Side-chain changes in a minibinder modeled against ectoine synthase

The starting design is a 92-residue minibinder of four helices, which rests on its target, a bacterial ectoine synthase, mainly through its third and fourth helices. All structures and binding effects described here are computed estimates that have not been tested by experiment.

Target sequence: MEAFTIFQQIDNGAVHYKDHSDSLPGIKWMKHPSFHGIHLKHMIRGKDTGHIFSSHLVKIGPGCCLEMHCHENHLELHEVIEGDGFCQLIENRFDYRPGKMAVIPEKESHLVQAGGNGLILLAKFFPAML

Starting binder sequence: NQDEDDRREAQALKRRVKKMIQEAMEEASRSALRPLRKRLKELAEAERNNRSLRRFVRALIDILEESASDGNSSDPEEIIEELQLALASFQF

The two are predicted to dock like this:
């Protein structure tokens, strides 16, 4: 039996809270409404964290780009799970590979470009995005 | 600089759309959804040259129109949840 990747372990798992659990296979992948090849799973939402944070899987297809944008009122943490690419800020660029982490301040414009293997990352927002 | 002004205008429009949707969601009723659809169509026409916003607004309009086309409209709470997920996805 082949070992599951970290992404598969997350996507096939659950989020456990004090008094309930959410099955992640039961949560729908959402297509990004503006950018081609981008899919999002909104795993942990503000209603379950007192609005302190939210956590999302972001899947970027091979060669696709989560184009330049910013978050007015959210600190964002990226944790790269799979694939290759880079994150471009206005004056800085971070190569993305599994295990990379980046903290993106509120109002900081950035894009995320996937390479030939695509990218999968966790995006966490403080406070919660939704 | 013109590029900076265009970007600032796009950000301002995104904030307006977000506020419009959030106000409709707070009522969580079918009566709030009909005016929302009308305002979104007006915004799409006004901003026809903004490709990113146009695609987002169309996605929201599609959610609203698809729920109405079944002859037996979906539960307003389900429609509200789909709009919230699309709005959150757009902010990425």
């Amino acid at each position: 039996m082949e070992a599951f990747t970290i992404f598969q372990q997350i996507d096939n798992g659950a989020v456990h809270y004090k008094d309930h659990s959410d099955s992640l296979p039961g949560i729908k992948w959402m297509k990004h409404p503006s950018f081609h090849g981008i899919h999002l799973k909104h795993m942990i939402r503000g209603k379950d964290t007192g609005h302190i944070f939210s956590s999302h899987l972001v899947k970027i297809g091979p060669g696709c780009c989560l184009e330049m944008h910013c978050h007015e009122n959210h600190l964002e943490l990226h944790e790269v799970i799979e694939g290759d690419g880079f994150c471009q800020l206005i004056e800085n660029r971070f190569d993305y590979r599994p295990g990379k982490m980046a903290v993106i301040p509120e109002k900081e414009s950035h894009l995320v470009q996937a390479g030939g293997n695509g990218l999968i990352l966790l995006a966490k927002f403080f406070p919660a995005m939704l | 600089n013109q590029d900076e002004d265009d970007r600032r205008e796009a950000q301002a429009l995104k904030r307006r759309v977000k506020k419009m949707i959030q106000e409709a969601m707070e009522e969580a009723s079918r009566s709030a959804l009909r005016p929302l659809r009308k305002r979104l169509k007006e915004l799409a026409e006004a901003e026809r040259n903004n490709r990113s916003l146009r695609r987002f607004v169309r996605a929201l309009i599609d959610i609203l129109e698809e729920s109405a086309s079944d002859g037996n409209s979906s539960d307003p709470e389900e429609i509200i949840e789909e709009l919230q997920l699309a709005l959150a996805s757009f902010q990425f």

Helix 4 of the binder runs across target Met30, His42 and Leu130, and the terminal binder residue, Phe92, reaches a group of side chains on the target's strands. Helix 3 lies along the target loop containing Pro33 and Ser34. Binder Arg15 and Glu81 form salt bridges with target Glu72 and Arg45, respectively. Every change below is made in the binder, and each mutant is built from and compared with the baseline, the best design up to that point.

Mutant 1. In L87Y+F92V, Leu87 of helix 4 has no steady target contact, whereas Phe92 lies against target Leu40, His42, His56, Val58 and Phe125. Engineered into the baseline, the pair is predicted to tighten binding, and it is carried forward. Val92 gives up His42 and Val58 but keeps the others and the backbone hydrogen bond to target His69. Tyr87 stays clear of the target, and binder Ser52 loses one hydrogen bond to target Ser34. These losses do not explain the gain, though a smaller hydrophobic residue at the terminus evidently can serve.

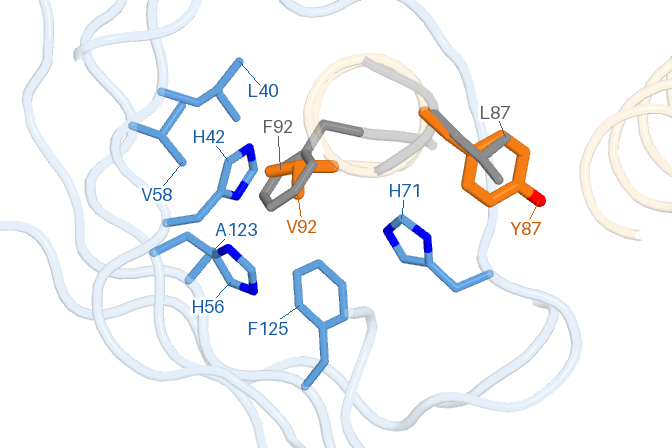
F92V and L87Y near target Leu40, His42, His56 and Phe125, with old side chains in gray, new ones in orange and target residues in blue. These views use one predicted model apiece and draw its polar contacts as dashes; the text follows the consensus of the predictions, so the two can differ.

Mutant 2. S52Y+L85E replaces Ser52 of helix 3, which touches target Phe35 and makes a backbone hydrogen bond with Ser34, and Leu85 of helix 4, which rests on target Met30 and His42. The resulting binder is expected to grip less firmly than the baseline. It cannot be placed reliably on the target. A carboxylate is probably a poor partner for Met30, and tyrosine may crowd the loop, but the two effects are not separable.

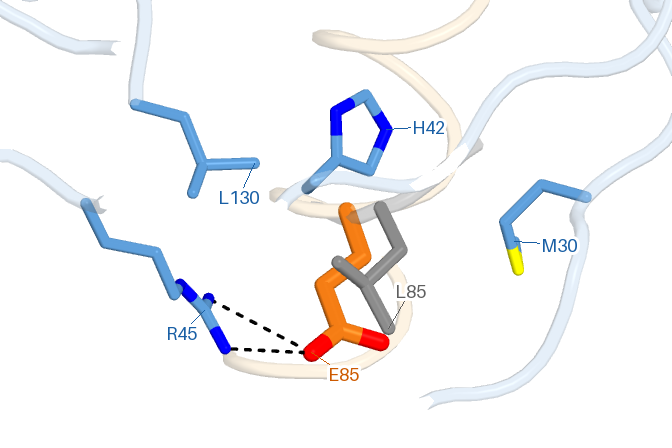
L85E near target Met30, His42, Arg45 and Leu130.

Mutant 3. K14V+S52P alters Lys14 of helix 1, which grazes target Cys70, and Ser52, beside target Ser34 and Phe35. Predicted binding improves, and both changes join the baseline. Val14 has no steady target contact, while Pro52 keeps the serine's contacts. Proline may stiffen the backbone in a shape that suits this loop, although the contacts offer no explanation and either change could be responsible.

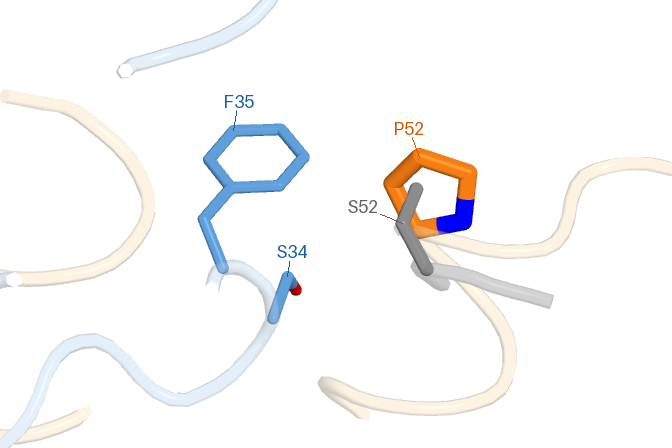
S52P beside target Ser34 and Phe35.

Mutant 4. Q11D+S89V involves Gln11 of helix 1, which brushes target Cys70 and Glu72, and Ser89 of helix 4, which hydrogen-bonds to target His42 and, through the backbone, to His32. For this binder, the pair greatly hinders predicted binding. No dependable pose emerges. Valine lacks the hydroxyl that can bond to His42 and adds a branch, while aspartate may be repelled by Glu72.

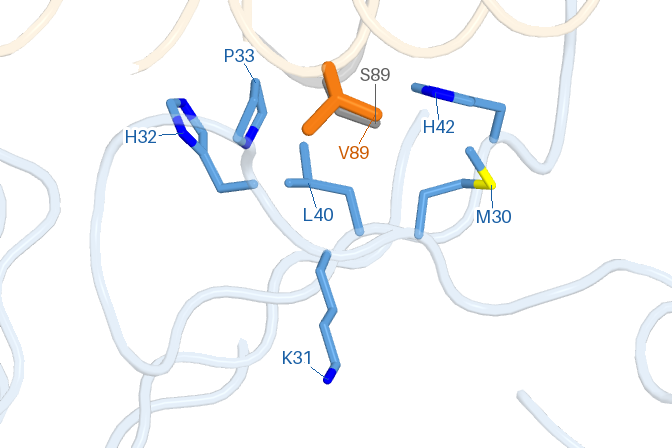
S89V among target Met30, His32, Pro33, Leu40 and His42.

Mutant 5. A59R+E81K+Q84P changes Ala59 of helix 3, which sits against target Pro33, and two residues of helix 4: Glu81, paired with target Arg45, and Gln84, at the edge of target Leu130. Against the baseline, this mutant loses heavily on predicted affinity. Its position on the target is uncertain, and each change is a plausible cause. Arginine is far larger than alanine, lysine sets a positive charge opposite Arg45, and proline tends to disrupt the middle of a helix.

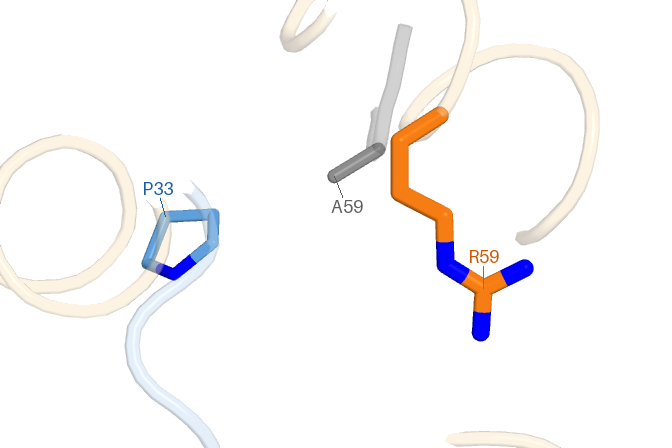
A59R near target Pro33, with the mutant superimposed on the baseline pose.

Mutant 6. F56Y+Q84I+S89Q replaces Phe56 of helix 3, which contacts target Pro33, Gln84, which skims target Leu130, and Ser89, bonded to target His32 and His42. The computed effect on binding is strongly detrimental. The model finds no trustworthy arrangement. Glutamine can form hydrogen bonds but may be too long for the serine's place, although the other changes could contribute as well.

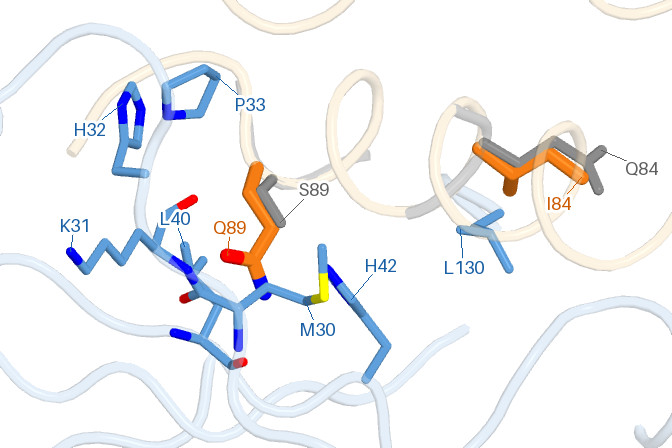
S89Q and Q84I near target His32, His42 and Leu130, with the mutant superimposed on the baseline pose.

Mutant 7. In A59G+E81Q+A88M, the outgoing residues are Ala59 against target Pro33, Glu81 paired with target Arg45, and Ala88 of helix 4 against target Leu130. Introduced into the baseline, these changes are predicted to loosen binding. Met88 spreads across target His42, Arg45, Met129 and Leu130, and binder Gln84 and Tyr87 settle against Leu130. However, Gly59 loses Pro33, Gln81 only grazes Arg45, and binder Arg55 no longer rests on target Ser34. The lost salt bridge and glycine's weak helix preference may outweigh the added packing.

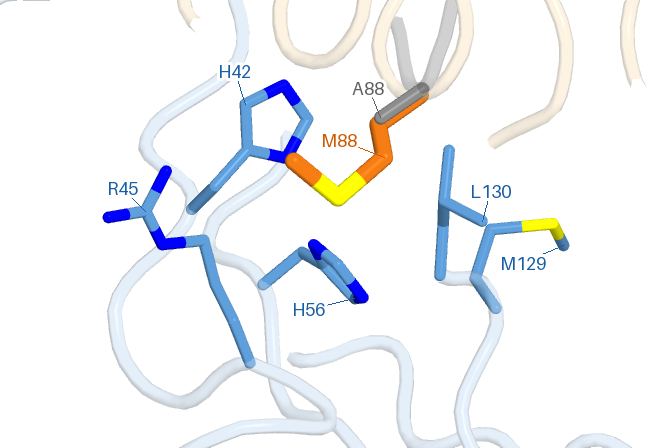
A88M near target His42, Arg45, Met129 and Leu130.

Mutant 8. A86V changes a single residue of helix 4, an alanine that only just reaches target Met30 and Pro33. It yields a binder predicted to grip more firmly than the baseline, and it is retained. Val86 lies properly against Pro33. Its two extra methyl groups probably close a small gap next to the nonpolar proline ring, and here the gain belongs to one change.

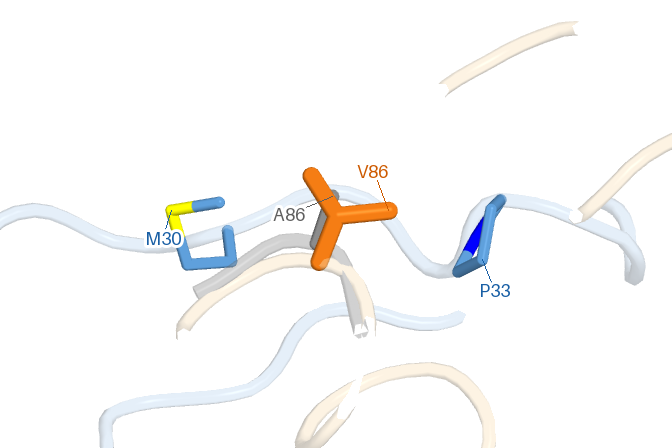
A86V beside target Met30 and Pro33.

Mutant 9. R15K+E82K+S89A alters Arg15 of helix 1 and Glu82 of helix 4, which form salt bridges with target Glu72 and Lys28, respectively, along with Ser89, bonded to target His32 and His42. Modeled binding deteriorates. Lys15 makes only glancing contact with Glu72, Lys82 leaves the target, and Ala89 keeps the backbone bond to His32 but loses the bond to His42. Binder Leu85 gains contact with target Leu130, which apparently does not offset the polar losses. Lysine preserves the charge of Arg15 without reproducing its pairing.

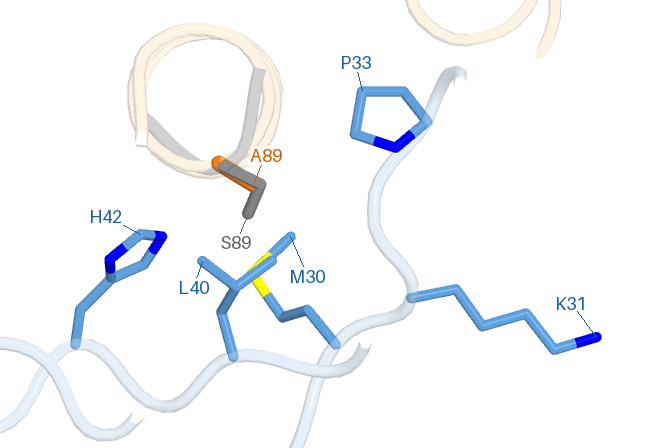
S89A among target Met30, Pro33, Leu40 and His42.

Mutant 10. E81D+A88I+Q91N lies wholly in helix 4, where Glu81 pairs with target Arg45, Ala88 touches target Leu130, and Gln91 rests on target Met129 with a backbone hydrogen bond to His71. The combination helps predicted binding and becomes the baseline. Asp81 and Asn91 preserve the earlier contacts, while Ile88 covers target His42, Met129 and Leu130. Binder Leu85 also reaches target Arg45, and binder Tyr87 meets Leu130. Unlike mutant 7, this one enlarges position 88 while keeping the salt bridge and Ala59, which may explain the difference.

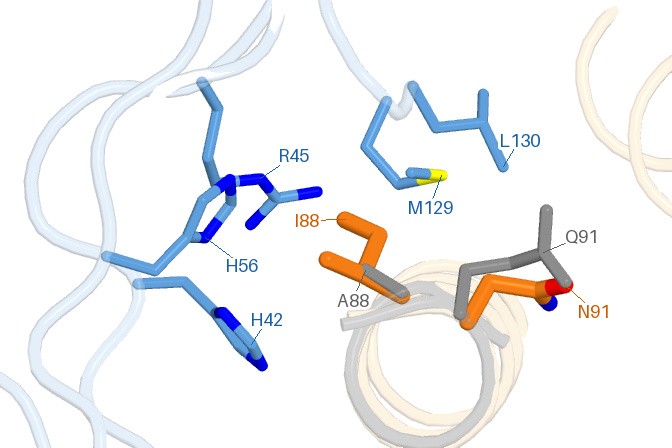
A88I and Q91N near target His42, Arg45, Met129 and Leu130.

Mutant 11. R55L+A59L changes two residues of helix 3: Arg55, which lies on target Ser34 and hydrogen-bonds to its backbone, and Ala59, now only lightly touching target Pro33. Against the baseline, the mutant loses on computed affinity. Leu55 stays on Ser34 without the hydrogen bond, and Leu59 presses against Pro33. Binder Phe56 and Ser89 also gain contact with Pro33, as does binder Gln11 with target Cys70. The added contacts do not account for the decline, though leucine may be too bulky at position 59.

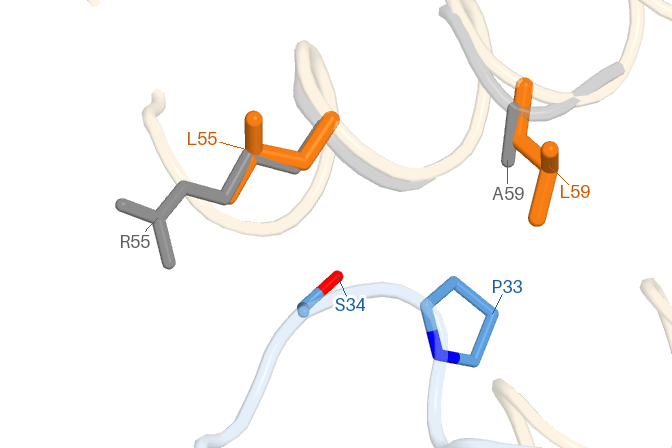
R55L and A59L beside target Pro33 and Ser34.

Mutant 12. P52L+L85S+F90K removes Pro52 from beside target Ser34 and Phe35, Leu85 from target Met30, His42 and Arg45, and Phe90 of helix 4 from target Pro33 and Ser34. The predicted effect is severely detrimental. The binder has no well-defined placement. Exchanging two hydrophobic residues for polar ones probably strips helix 4 of much of its packing, and the loss of proline may add to this.

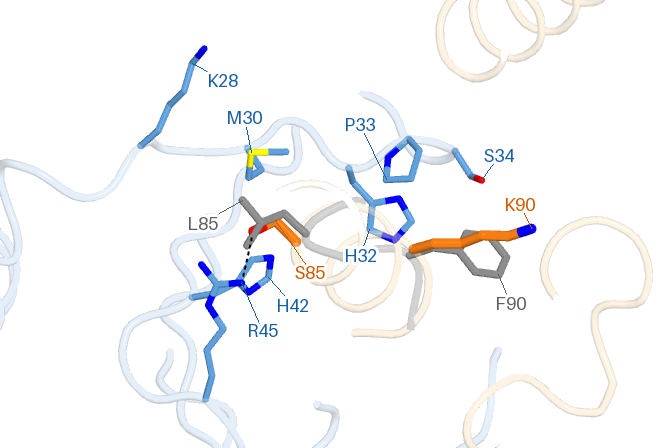
L85S and F90K near target Met30, Pro33, Ser34, His42 and Arg45.

Mutant 13. P52L+F56I is confined to helix 3, where Pro52 contacts target Ser34 and Phe35 and Phe56 now only skims target Pro33 and Ser34. Engineered into the baseline, the pair is expected to loosen binding greatly. Leu52 loses Phe35 and the backbone hydrogen bond, and Ile56 merely grazes Pro33. Binder Glu82 loses its salt bridge with target Lys28, although binder Phe90 gains a backbone hydrogen bond with target His32. Together with mutants 2 and 12, this suggests that position 52 needs a compact residue, though none isolates it.

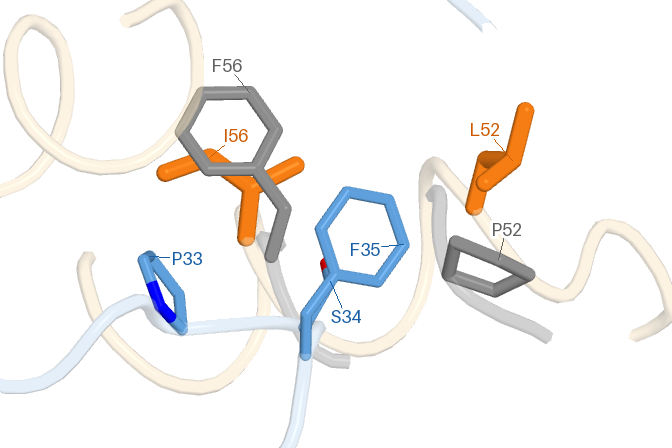
P52L and F56I along target Pro33, Ser34 and Phe35.

Mutant 14. R55G+V86A+N91T replaces Arg55, bonded to target Ser34, Val86, against target Pro33, and Asn91, which contacts target His71 and Met129. The resulting binder is predicted to grip less firmly than the baseline. Thr91 keeps the asparagine's contacts, but Gly55 and Ala86 make only faint ones. The salt bridge from binder Glu82 to target Lys28 disappears, while binder Arg51 pairs with target Glu67 and binder Phe56 gains a backbone hydrogen bond with Ser34. Undoing the gain of mutant 8 probably contributes, and glycine may weaken helix 3.

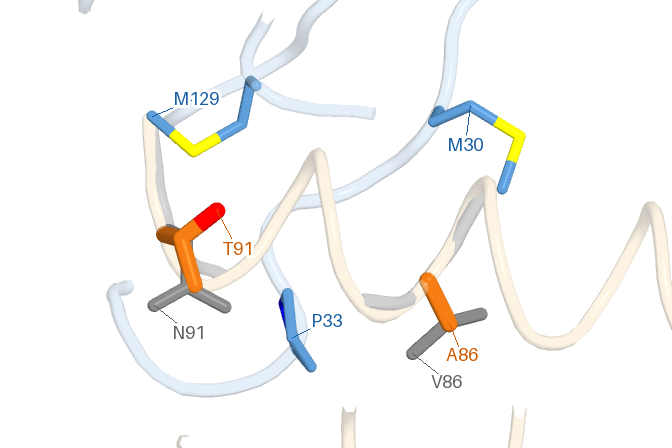
N91T and V86A near target Met30, Pro33 and Met129.

Mutant 15. Y87L+N91M changes Tyr87, which rests on target Leu130, and Asn91, next to target Met129 and His71. Predicted binding remains comparable, and the baseline is unchanged. Both new residues keep their predecessors' contacts, and binder Phe56 draws closer to target Pro33. Position 91 probably tolerates variety because its hydrogen bond to His71 involves the backbone.

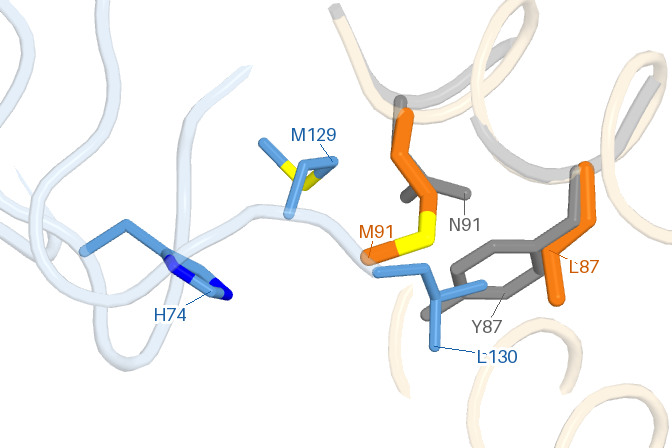
N91M and Y87L near target His74, Met129 and Leu130.

Mutant 16. R30Y+L36M+R55L alters Arg30 and Leu36 of helix 2, neither in steady contact with the target, and Arg55, which lies on and bonds to target Ser34. For this binder, the set helps modeled binding, and it is carried forward. Tyr30 and Met36 remain away from the target. Leu55 keeps the packing without the hydrogen bond, and binder Phe90 gains a backbone hydrogen bond with target His32. Since R55L also appears in mutant 11, the opposite outcomes point to its companions: A59L may be harmful, or the helix 2 changes may help the fold.

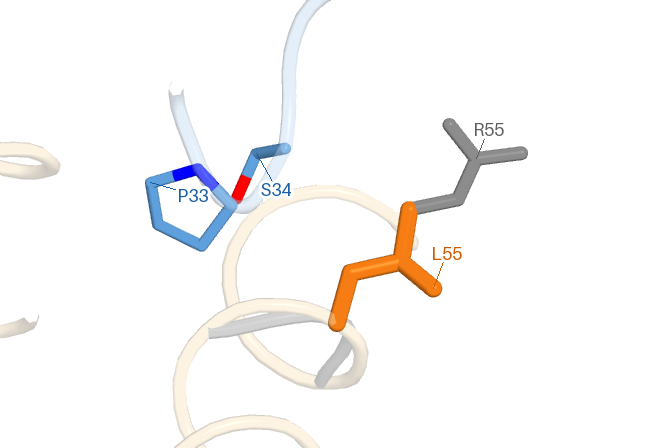
R55L beside target Pro33 and Ser34.

Mutant 17. D6R+Q11P falls in helix 1, where Asp6 has no steady target contact and Gln11 now lies against target Cys70. Against the baseline, this mutant loses by a wide margin on predicted affinity. It cannot be positioned with confidence. Proline lacks the amide hydrogen needed within a helix and may distort the segment that presents binder Arg15 to target Glu72, although the charge reversal at position 6 may also matter.

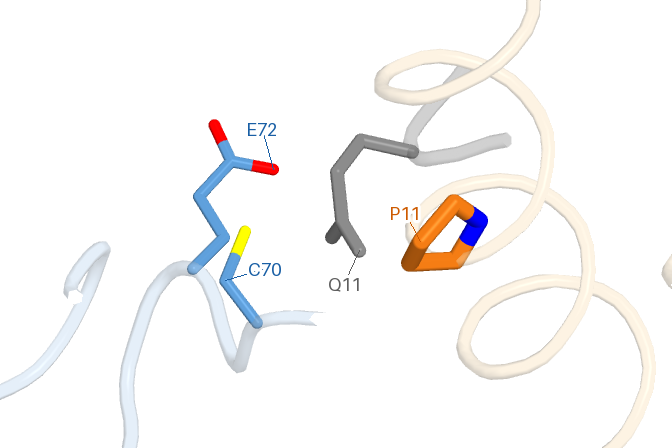
Q11P near target Cys70 and Glu72, with the mutant superimposed on the baseline pose.

Mutant 18. A59S adds a hydroxyl to a residue that lightly touches target Pro33. The computed effect on binding is neutral, and Ala59 stays. Ser59 makes the same marginal contact, suggesting that a small side chain fits here whether or not it is polar.

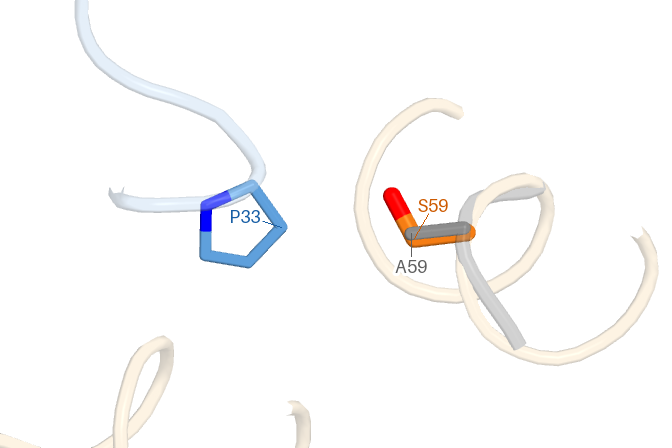
A59S beside target Pro33.

The best design overall is mutant 16, which accumulates K14V+R30Y+L36M+S52P+R55L+E81D+A86V+L87Y+A88I+Q91N+F92V. It is predicted to bind far better than the starting design, and its interface is modeled with confidence.

Final binder sequence: NQDEDDRREAQALVRRVKKMIQEAMEEASYSALRPMRKRLKELAEAERNNRPLRLFVRALIDILEESASDGNSSDPEEIIDELQLVYISFNV

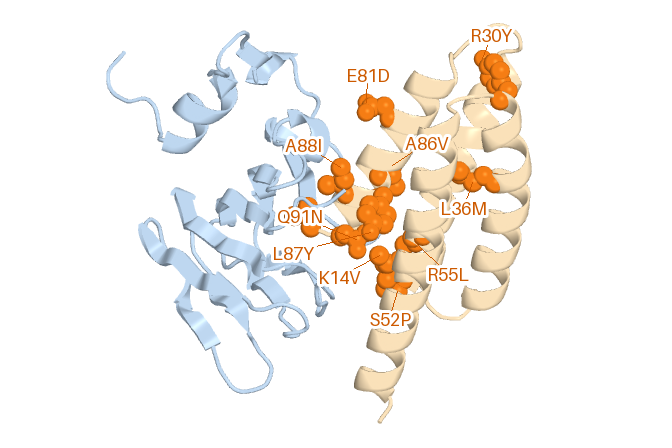
The final complex, with the target in pale blue, the binder in pale orange and side chains that differ from the start as orange spheres.

The predictions favor a binder whose fourth helix carries the interface with closely fitted hydrophobic side chains. Leu85 covers target Met30 and His42, Val86 and Phe90 meet target Pro33, Ile88 spans target His42, Met129 and Leu130, and Val92 reaches target Leu40, His56 and Phe125. Among the gains, only that of Val86 is established by a single change. The favored polar partners are serine at 89 for target His42, an acidic residue at 81 for target Arg45, and arginine at 15 for target Glu72. Along the target loop from Pro33 to Phe35, the models prefer a compact residue such as proline at 52 and alanine or serine at 59, while binder positions 87 and 91 accept varied side chains. On the evidence of combined changes, they disfavor polar residues at 85 and 90, any tested replacement of Ser89 or Phe56, loss of the negative charge at 81 or 82, bulk at 52 or 59, glycine in helix 3, and proline at 11 or 84.